# Redesigning a minibinder against 8-oxo-dGTP diphosphatase

The target is 8-oxo-dGTP diphosphatase from Oscillospiraceae.

Target sequence: MRLFPFPGPKVRPALTFAFARPIIFPDSRGLARKRESGAVRLTRVAAAVIRNENGNILICRRGAGGSCAFLWEFPGGKLEPGETPEECAARECEEELNVGIAVGPLFWETRYSYPEREVALSFFHASIVRGAPEKRVHRELKWVAPPELRQYEFCPADGPMVRKLAEGETEWTIS

Starting binder sequence: MAETKEERKKRLKRRAHRFFERVMERVARRMRRLRKRIQAGGDDARRARRRYQRLAKRYFRLSRLRQAAFAAIDAL

In silico complex, binder last:
Amino acid sequence: MRLFPFPGPKVRPALTFAFARPIIFPDSRGLARKRESGAVRLTRVAAAVIRNENGNILICRRGAGGSCAFLWEFPGGKLEPGETPEECAARECEEELNVGIAVGPLFWETRYSYPEREVALSFFHASIVRGAPEKRVHRELKWVAPPELRQYEFCPADGPMVRKLAEGETEWTIS
Amino acid sequence: MAETKEERKKRLKRRAHRFFERVMERVARRMRRLRKRIQAGGDDARRARRRYQRLAKRYFRLSRLRQAAFAAIDAL
Repeated sequence: MRLFPFPGPKVRPALTFAFARPIIFPDSRGLARKRESGAVRLTRVAAAVIRNENGNILICRRGAGGSCAFLWEFPGGKLEPGETPEECAARECEEELNVGIAVGPLFWETRYSYPEREVALSFFHASIVRGAPEKRVHRELKWVAPPELRQYEFCPADGPMVRKLAEGETEWTIS
Repeated sequence: MAETKEERKKRLKRRAHRFFERVMERVARRMRRLRKRIQAGGDDARRARRRYQRLAKRYFRLSRLRQAAFAAIDAL
């Protein structure tokens, strides 16, 4: 069993260097511009990569609005003040899907730059411990086998992580 | 009336689900507490980080065992 750290390729244009570092404990000093003079807001987001007992992954289709309208994503959202990323992922799953999750290990962490903000994303492996997913805010929910993830269009910030999921556990994202 | 193969599989799956729910939730709660300590920093951060990594390995082992258990039940 080989979990982490996972190395990943470095990708630009709008992507950050999320894949070159240990996934568990990010260093927010990597891009100092985030803390200077308030020109760029940092938004923290947490999401859950939920697997069921068949190994399929839950993906959710966004509704209208925003730059990723109608694209696929993972359940999650913005952290509230005082909230850990794990607490956020669990709360968002309760709100969006009416499920309780066990939040497992941090799987992927990245920063993504938009023109007026920077987003720090944390993705956790998770499993449902209570309830079954209900479509409360998304247009569509699907359980998808990892290789089939390639058939879906995701928000750009999720692309590198989705590629790793689609390749299976890859021995090396787990080492 | 006798239990069909499919009814037996459903019963076994319910039992497997309850088992894995309990054990994975326990591991997940401990991992969450350790991450809070790691994020807060301090003298214990390196030790907490190592413990977190060991629990992450356990979480994935349990996840794979769950998948194998359900596959075995389906093969009955």

All structures and binding outcomes here are computed predictions, with no experimental measurements behind them.

## Design 1

Against the starting binder, the combination Ala28→Ser, Ala56→Ser, Tyr59→Phe and Gln67→Lys is predicted to win on binding. On the binder's first helix, Ala28 rests against target Ala102, whereas Ser28 can use its hydroxyl to hydrogen-bond to the backbone of target Val103. On the second helix, Phe59 keeps the tyrosine's contacts with target Gly104 and Pro105 and adds Ala102, Val103 and Ala126, a largely nonpolar patch that plausibly suits a ring without a hydroxyl.

Binder position 56 stays against target Pro105, while position 67 moves from target Gly55 to Glu53 and Asn54. The pose also shifts, and no single replacement can take the credit. All four are carried forward.

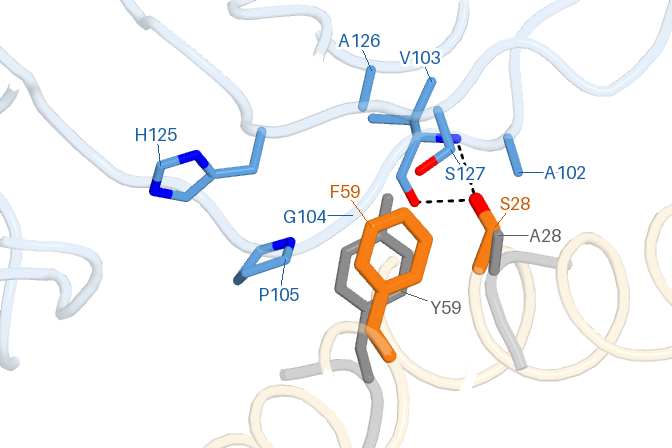
Tyr59→Phe and Ala28→Ser beside target Ala102 to Pro105, with old side chains in gray, new ones in orange and target residues in blue. Here and below, any dashes link polar atoms that lie close in one sampled model; the description keeps to bonds found in a majority of the models.

## Design 2

Together, Glu21→Asp, Ser56→Val, Phe60→Thr and Arg66→Asn are a large loss for predicted binding. In the best design so far, binder Glu21 and Arg66 form salt bridges with target Arg130 and Glu53, respectively. Binder Ser56 and Phe60 both lie against target Pro105, and the ring also reaches His125 and Thr170. The variant cannot be placed reliably on the target. Shortening three contacting side chains may be responsible, but their effects cannot be separated.

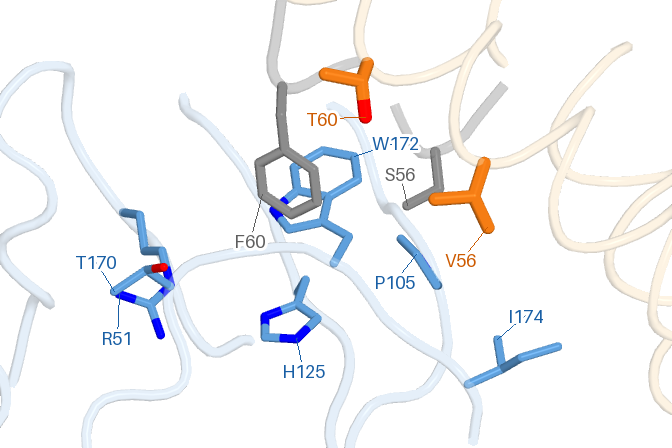
Phe60→Thr and Ser56→Val near target Pro105, His125 and Thr170.

## Design 3

The predicted consequence of Ser28→Phe is greatly weakened binding. The hydrogen bond to target Val103 disappears, and the binder adopts a different pose in which its Phe28 meets target Phe70 and Leu71. A serine so close to the target backbone probably occupies a space too tight for an aromatic ring. Ser28 stays.

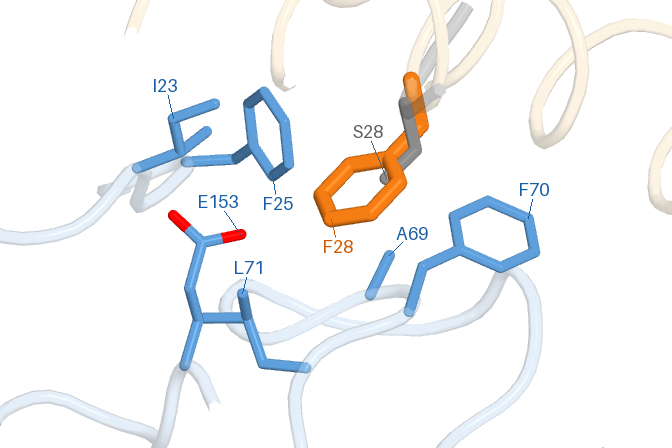
Ser28→Phe near target Phe70 and Leu71, with the old binder superimposed on the new pose.

## Design 4

After Glu21→Asp, modelled binding is worse than that of the best design so far. Binder Glu21 touches target Val129 and pairs with Arg130; aspartate keeps only the first contact. Shorter by one methylene, it carries the same charge without the salt bridge and is also less favorable in a helix. Either could contribute, and the replacement is dropped.

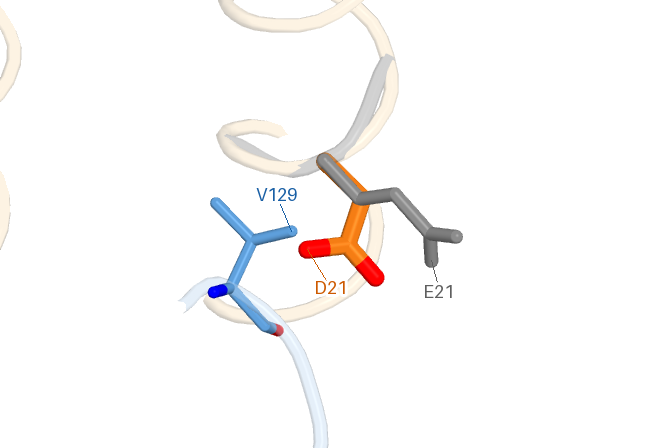
Glu21→Asp beside target Val129, with the old binder superimposed on the new pose.

## Design 5

Against the best design so far, Arg35→Val is expected to lose heavily on binding. Arg35, on the binder's first helix, forms a salt bridge with target Glu86 and lies against Phe124. Valine has neither the charge nor the reach to do the same, which may explain why no dependable pose emerges. Arg35 is retained.

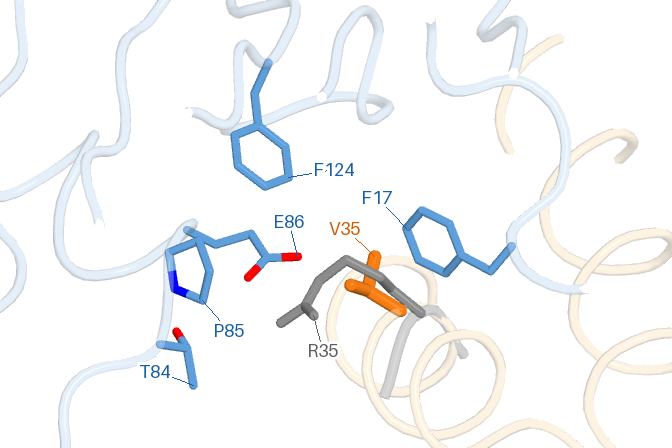
Arg35→Val near target Glu86 and Phe124, with the variant overlaid on the earlier pose.

## Design 6

The set Ser28→Tyr, Arg32→Tyr, Gln53→Glu and Phe59→Met is a major loss for computed binding. The binder's placement becomes uncertain, so only the old contacts offer clues. Binder Ser28 bonds to target Val103, binder Arg32 pairs with target Glu87, and binder Phe59 covers the patch around target Gly104. Binder Gln53 has no regular partner. A ring at position 28 recalls Design 3, although losing the charge at 32 or the ring at 59 could also matter.

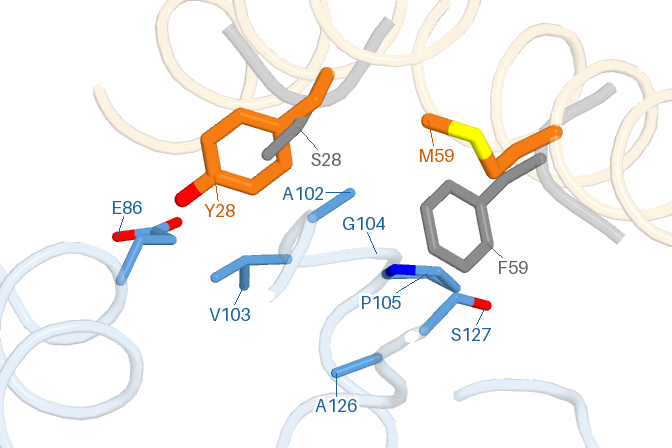
Phe59→Met and Ser28→Tyr near target Ala102 to Pro105, with the variant overlaid on the earlier pose.

## Design 7

The expected consequence of Phe59→Thr is much weaker binding. Binder Phe59 spans target Ala102 to Pro105 and Ala126. With threonine the binder sits elsewhere, and the new residue touches target Ala64 and Ala69 and hydrogen-bonds to the backbone of Gly65 and Gly66. A small polar side chain apparently cannot replace the ring's broad nonpolar face, so Phe59 is kept.

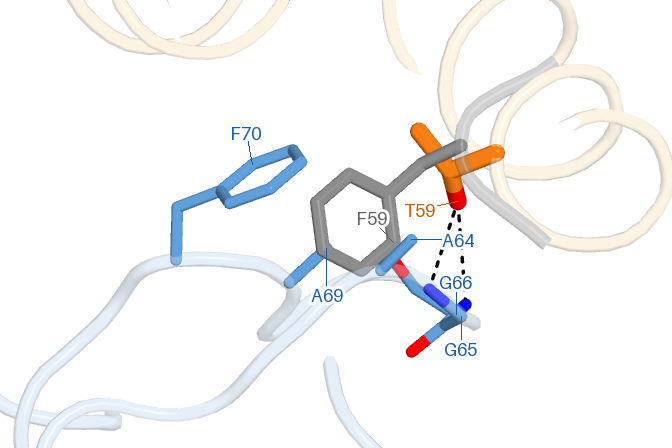
Phe59→Thr near target Ala64, Gly65, Gly66 and Ala69, with the old binder superimposed on the new pose.

## Design 8

After Arg35→Gln, Ile38→Val, Arg49→Lys and Gln53→Lys, predicted binding is far worse than that of the best design so far. Binder Gln35 still touches target Glu86, but the salt bridge and the contact with Phe124 are gone. Binder positions 38, 49 and 53 make no lasting contacts beforehand, and afterwards Lys49 merely grazes target Ser175.

The pose shifts, with binder Lys36 taking over from Arg32 as the partner of target Glu87. Given Design 5, removing Arg35 is the likeliest cause of the decline, though it is not isolated here.

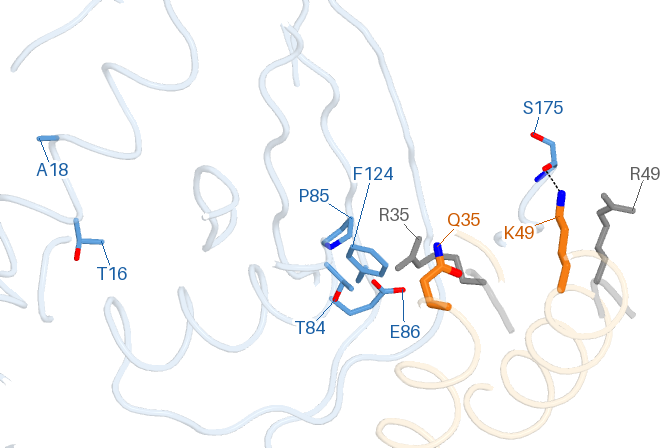
Arg35→Gln and Arg49→Lys with target Glu86, Phe124 and Ser175.

## Design 9

Against the best design so far, the combination Ser28→Val, Arg32→Asn, Phe59→Trp and Lys67→Arg loses by a wide margin in predicted binding. No trustworthy complex results. Valine lacks the hydroxyl for bonding to target Val103, asparagine lacks the charge to pair with target Glu87, and tryptophan may be too large for the phenylalanine's site. The change at binder Lys67, beside target Glu53 and Asn54, is chemically milder, but its share is unknown.

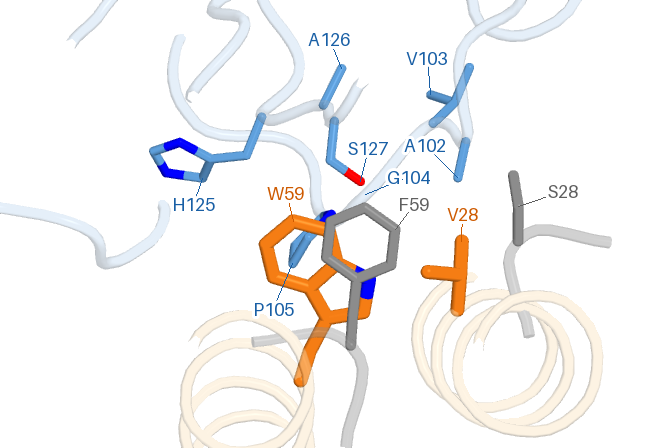
Phe59→Trp and Ser28→Val beside target Ala102 to Pro105 and Ala126.

## Design 10

Jointly, Glu25→Trp, Ser28→Ile, Arg32→His and Gln53→Ile are a severe loss for modelled binding. They remove the side chains behind several polar links: binder Glu25 to target Arg130, binder Ser28 to target Val103, and binder Arg32 to target Glu87. The variant has no well-defined position on the target. Crowding at binder position 28 is again a reasonable suspect, among others.

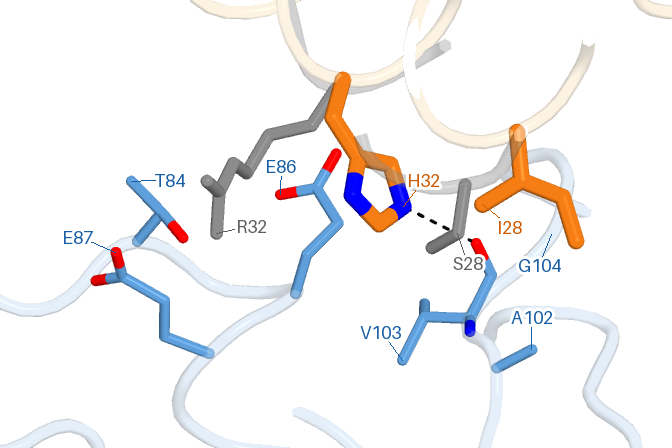
Arg32→His and Ser28→Ile near target Glu86, Glu87 and Val103.

## Design 11

The computed consequence of Arg35→Glu is sharply weakened binding. The charge reversal would put a carboxylate where arginine pairs with target Glu86, and no reliable pose is found. Repulsion may contribute, but the designs with neutral valine and glutamine also fare poorly, suggesting that the long, positive side chain is itself valuable. Design 1 remains the best design so far.

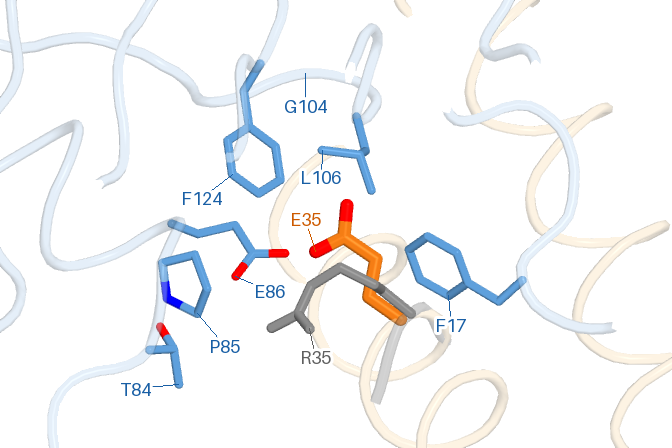
Arg35→Glu near target Glu86 and Phe124, with the variant overlaid on the earlier pose.

## Design 12

After Glu21→Ala, predicted binding is better than that of the best design so far. Alanine still touches target Val129, although it gives up the salt bridge with Arg130. As the pose shifts, binder Arg66 gains a hydrogen bond to the backbone of target Arg51, while binder Arg32 leaves target Thr84 and binder Ser63 loses its hydrogen bond to target Ser127.

The salt bridge is evidently dispensable, so its loss alone is a poor explanation for Design 4. Alanine may succeed where aspartate does not because it favors a helix and places no charge beside the nonpolar valine. Ala21 is carried forward.

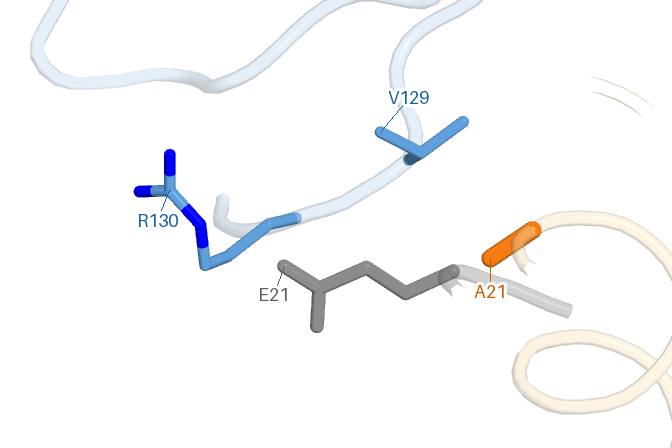
Glu21→Ala beside target Val129 and Arg130.

## Design 13

Against the best design so far, Arg49→Met is expected to tie on binding. Neither side chain at this position on the binder's second helix makes a persistent contact with the target, so exchanging a charged group for a nonpolar one probably leaves the interface undisturbed. The replacement is not adopted.

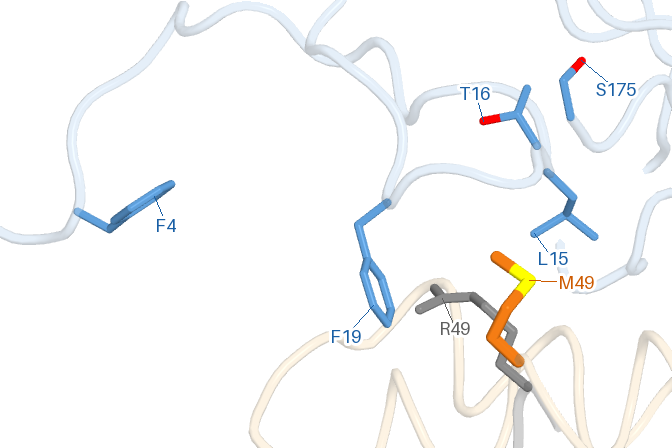
Arg49→Met with target Phe4, Leu15, Phe19 and Ser175.

## Design 14

Gln53→Met is roughly neutral for predicted binding. Binder Gln53 has no consistent partner, whereas methionine reaches target Ile174. The nonpolar pairing is chemically sensible, but it lies next to the end of the target chain and may be too peripheral to matter. An added contact need not improve a design, and Gln53 stays.

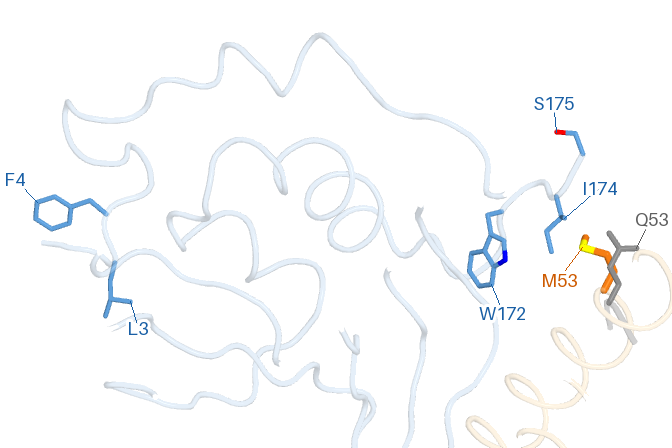
Gln53→Met near target Trp172, Ile174 and Ser175.

## Design 15

The modelled consequence of Ala21→Tyr is weakened binding. Tyrosine touches target Val129 as alanine does, but the pose shifts. Binder Met24, Arg32 and Arg35 gain contacts with target Ala102, Thr84 and Pro85, respectively. Meanwhile, binder Ser28 parts from target Ala102, and binder Arg66 loses its hold on target Arg51 and Glu53. The bulky ring seems to seat the binder less favorably, and Ala21 is kept.

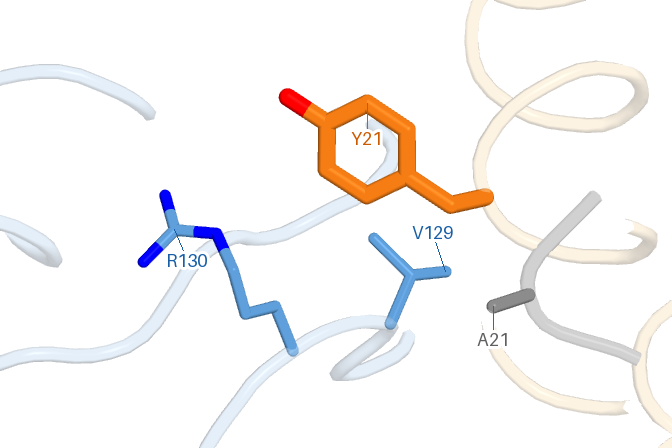
Ala21→Tyr beside target Val129 and Arg130.

## Design 16

After Phe59→Leu, expected binding is far poorer than that of the best design so far. Binder Phe59 lies across target Val103, Gly104, Pro105 and Ala126, while the leucine variant cannot be positioned with any certainty. Since leucine is also hydrophobic, the site appears to need a particular shape, probably a flat ring that can lie close over the glycine.

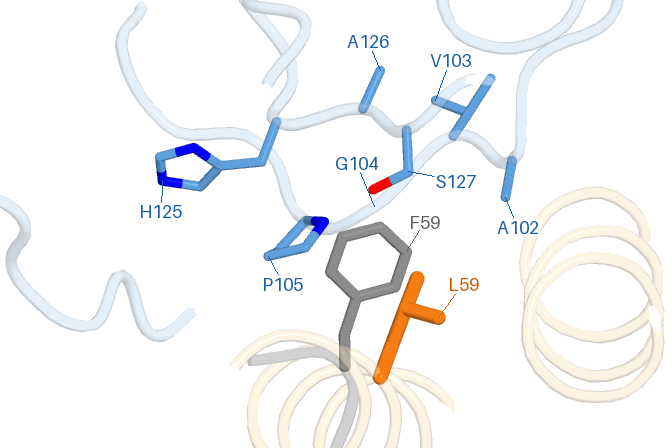
Phe59→Leu beside target Val103, Gly104, Pro105 and Ala126.

## Design 17

Against the best design so far, the set Met31→Ile, Tyr52→Met, Phe59→Leu and Lys67→Arg is predicted to lose badly on binding. The binder takes a different pose. Its position 31 leaves target Gly104 and Pro105, position 52 trades a hydrogen bond to the backbone of target Leu106 for contact with Glu87, and Leu59 lies on target Ala102 and Val129.

Binder Arg67 forms a salt bridge with target Glu171 but also approaches the like-charged Arg51. Design 16 shows that Leu59 alone can cause a decline of this kind, so the other replacements cannot be judged. None is kept.

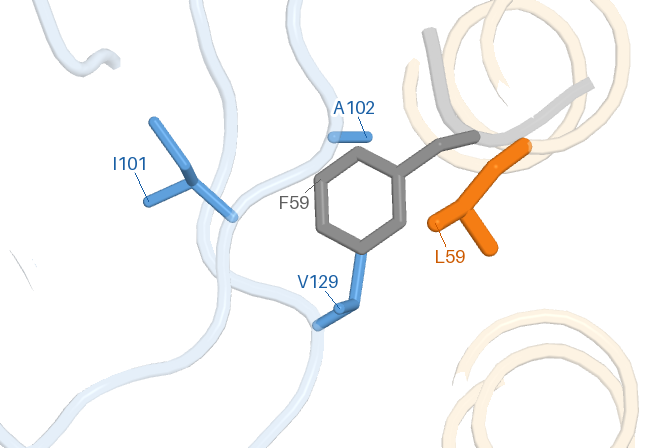
Phe59→Leu near target Ile101, Ala102 and Val129, with the old binder superimposed on the new pose.

## Design 18

Phe60→Met is a gain for predicted binding. On the binder's second helix, methionine preserves the ring's contacts with target Pro105 and His125 and adds Thr170. Binder Phe60 touches that threonine in Design 1 but not in Design 12, so a flexible chain may fit the shifted interface better than a rigid ring. Met60 is carried forward.

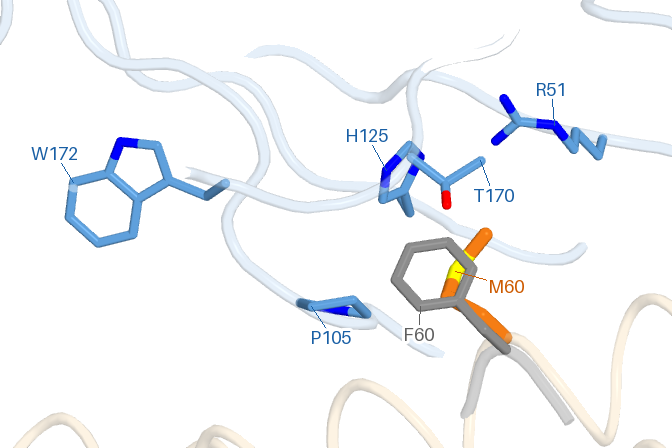
Phe60→Met beside target Pro105, His125 and Thr170.

## What the target wants from a binder

Design 18 is the best overall, with predicted binding far better than that of the starting binder. It carries Glu21→Ala, Ala28→Ser, Ala56→Ser, Tyr59→Phe, Phe60→Met and Gln67→Lys.

Final binder sequence: MAETKEERKKRLKRRAHRFFARVMERVSRRMRRLRKRIQAGGDDARRARRRYQRLSKRFMRLSRLRKAAFAAIDAL

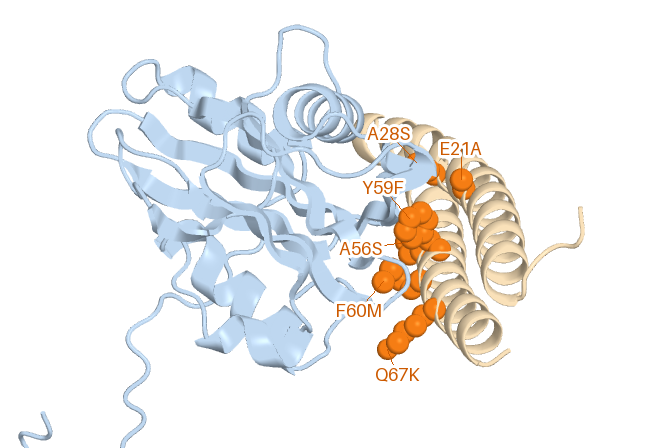
The final complex, with the target in pale blue, the binder in pale orange and side chains that differ from the start as orange spheres.

The predictions favor a close fit over the target strand from Ala102 to Pro105. On the binder, this means phenylalanine at 59 and a small hydrogen-bonding serine at 28, with Met31 and Ser56 alongside and flexible methionine preferred to phenylalanine at 60. They also favor arginine at binder position 35, reaching target Glu86 and Phe124, and small, uncharged alanine at 21 against target Val129. Binder Tyr52 and Arg66 add hydrogen bonds to the target backbone, although neither is tested alone.

The changes to avoid, by these predictions, are bulk at binder position 28, leucine or threonine at 59, loss of the positive side chain at 35, and aspartate or tyrosine at 21. Binder positions 49 and 53 tolerate methionine but gain no clear advantage from it.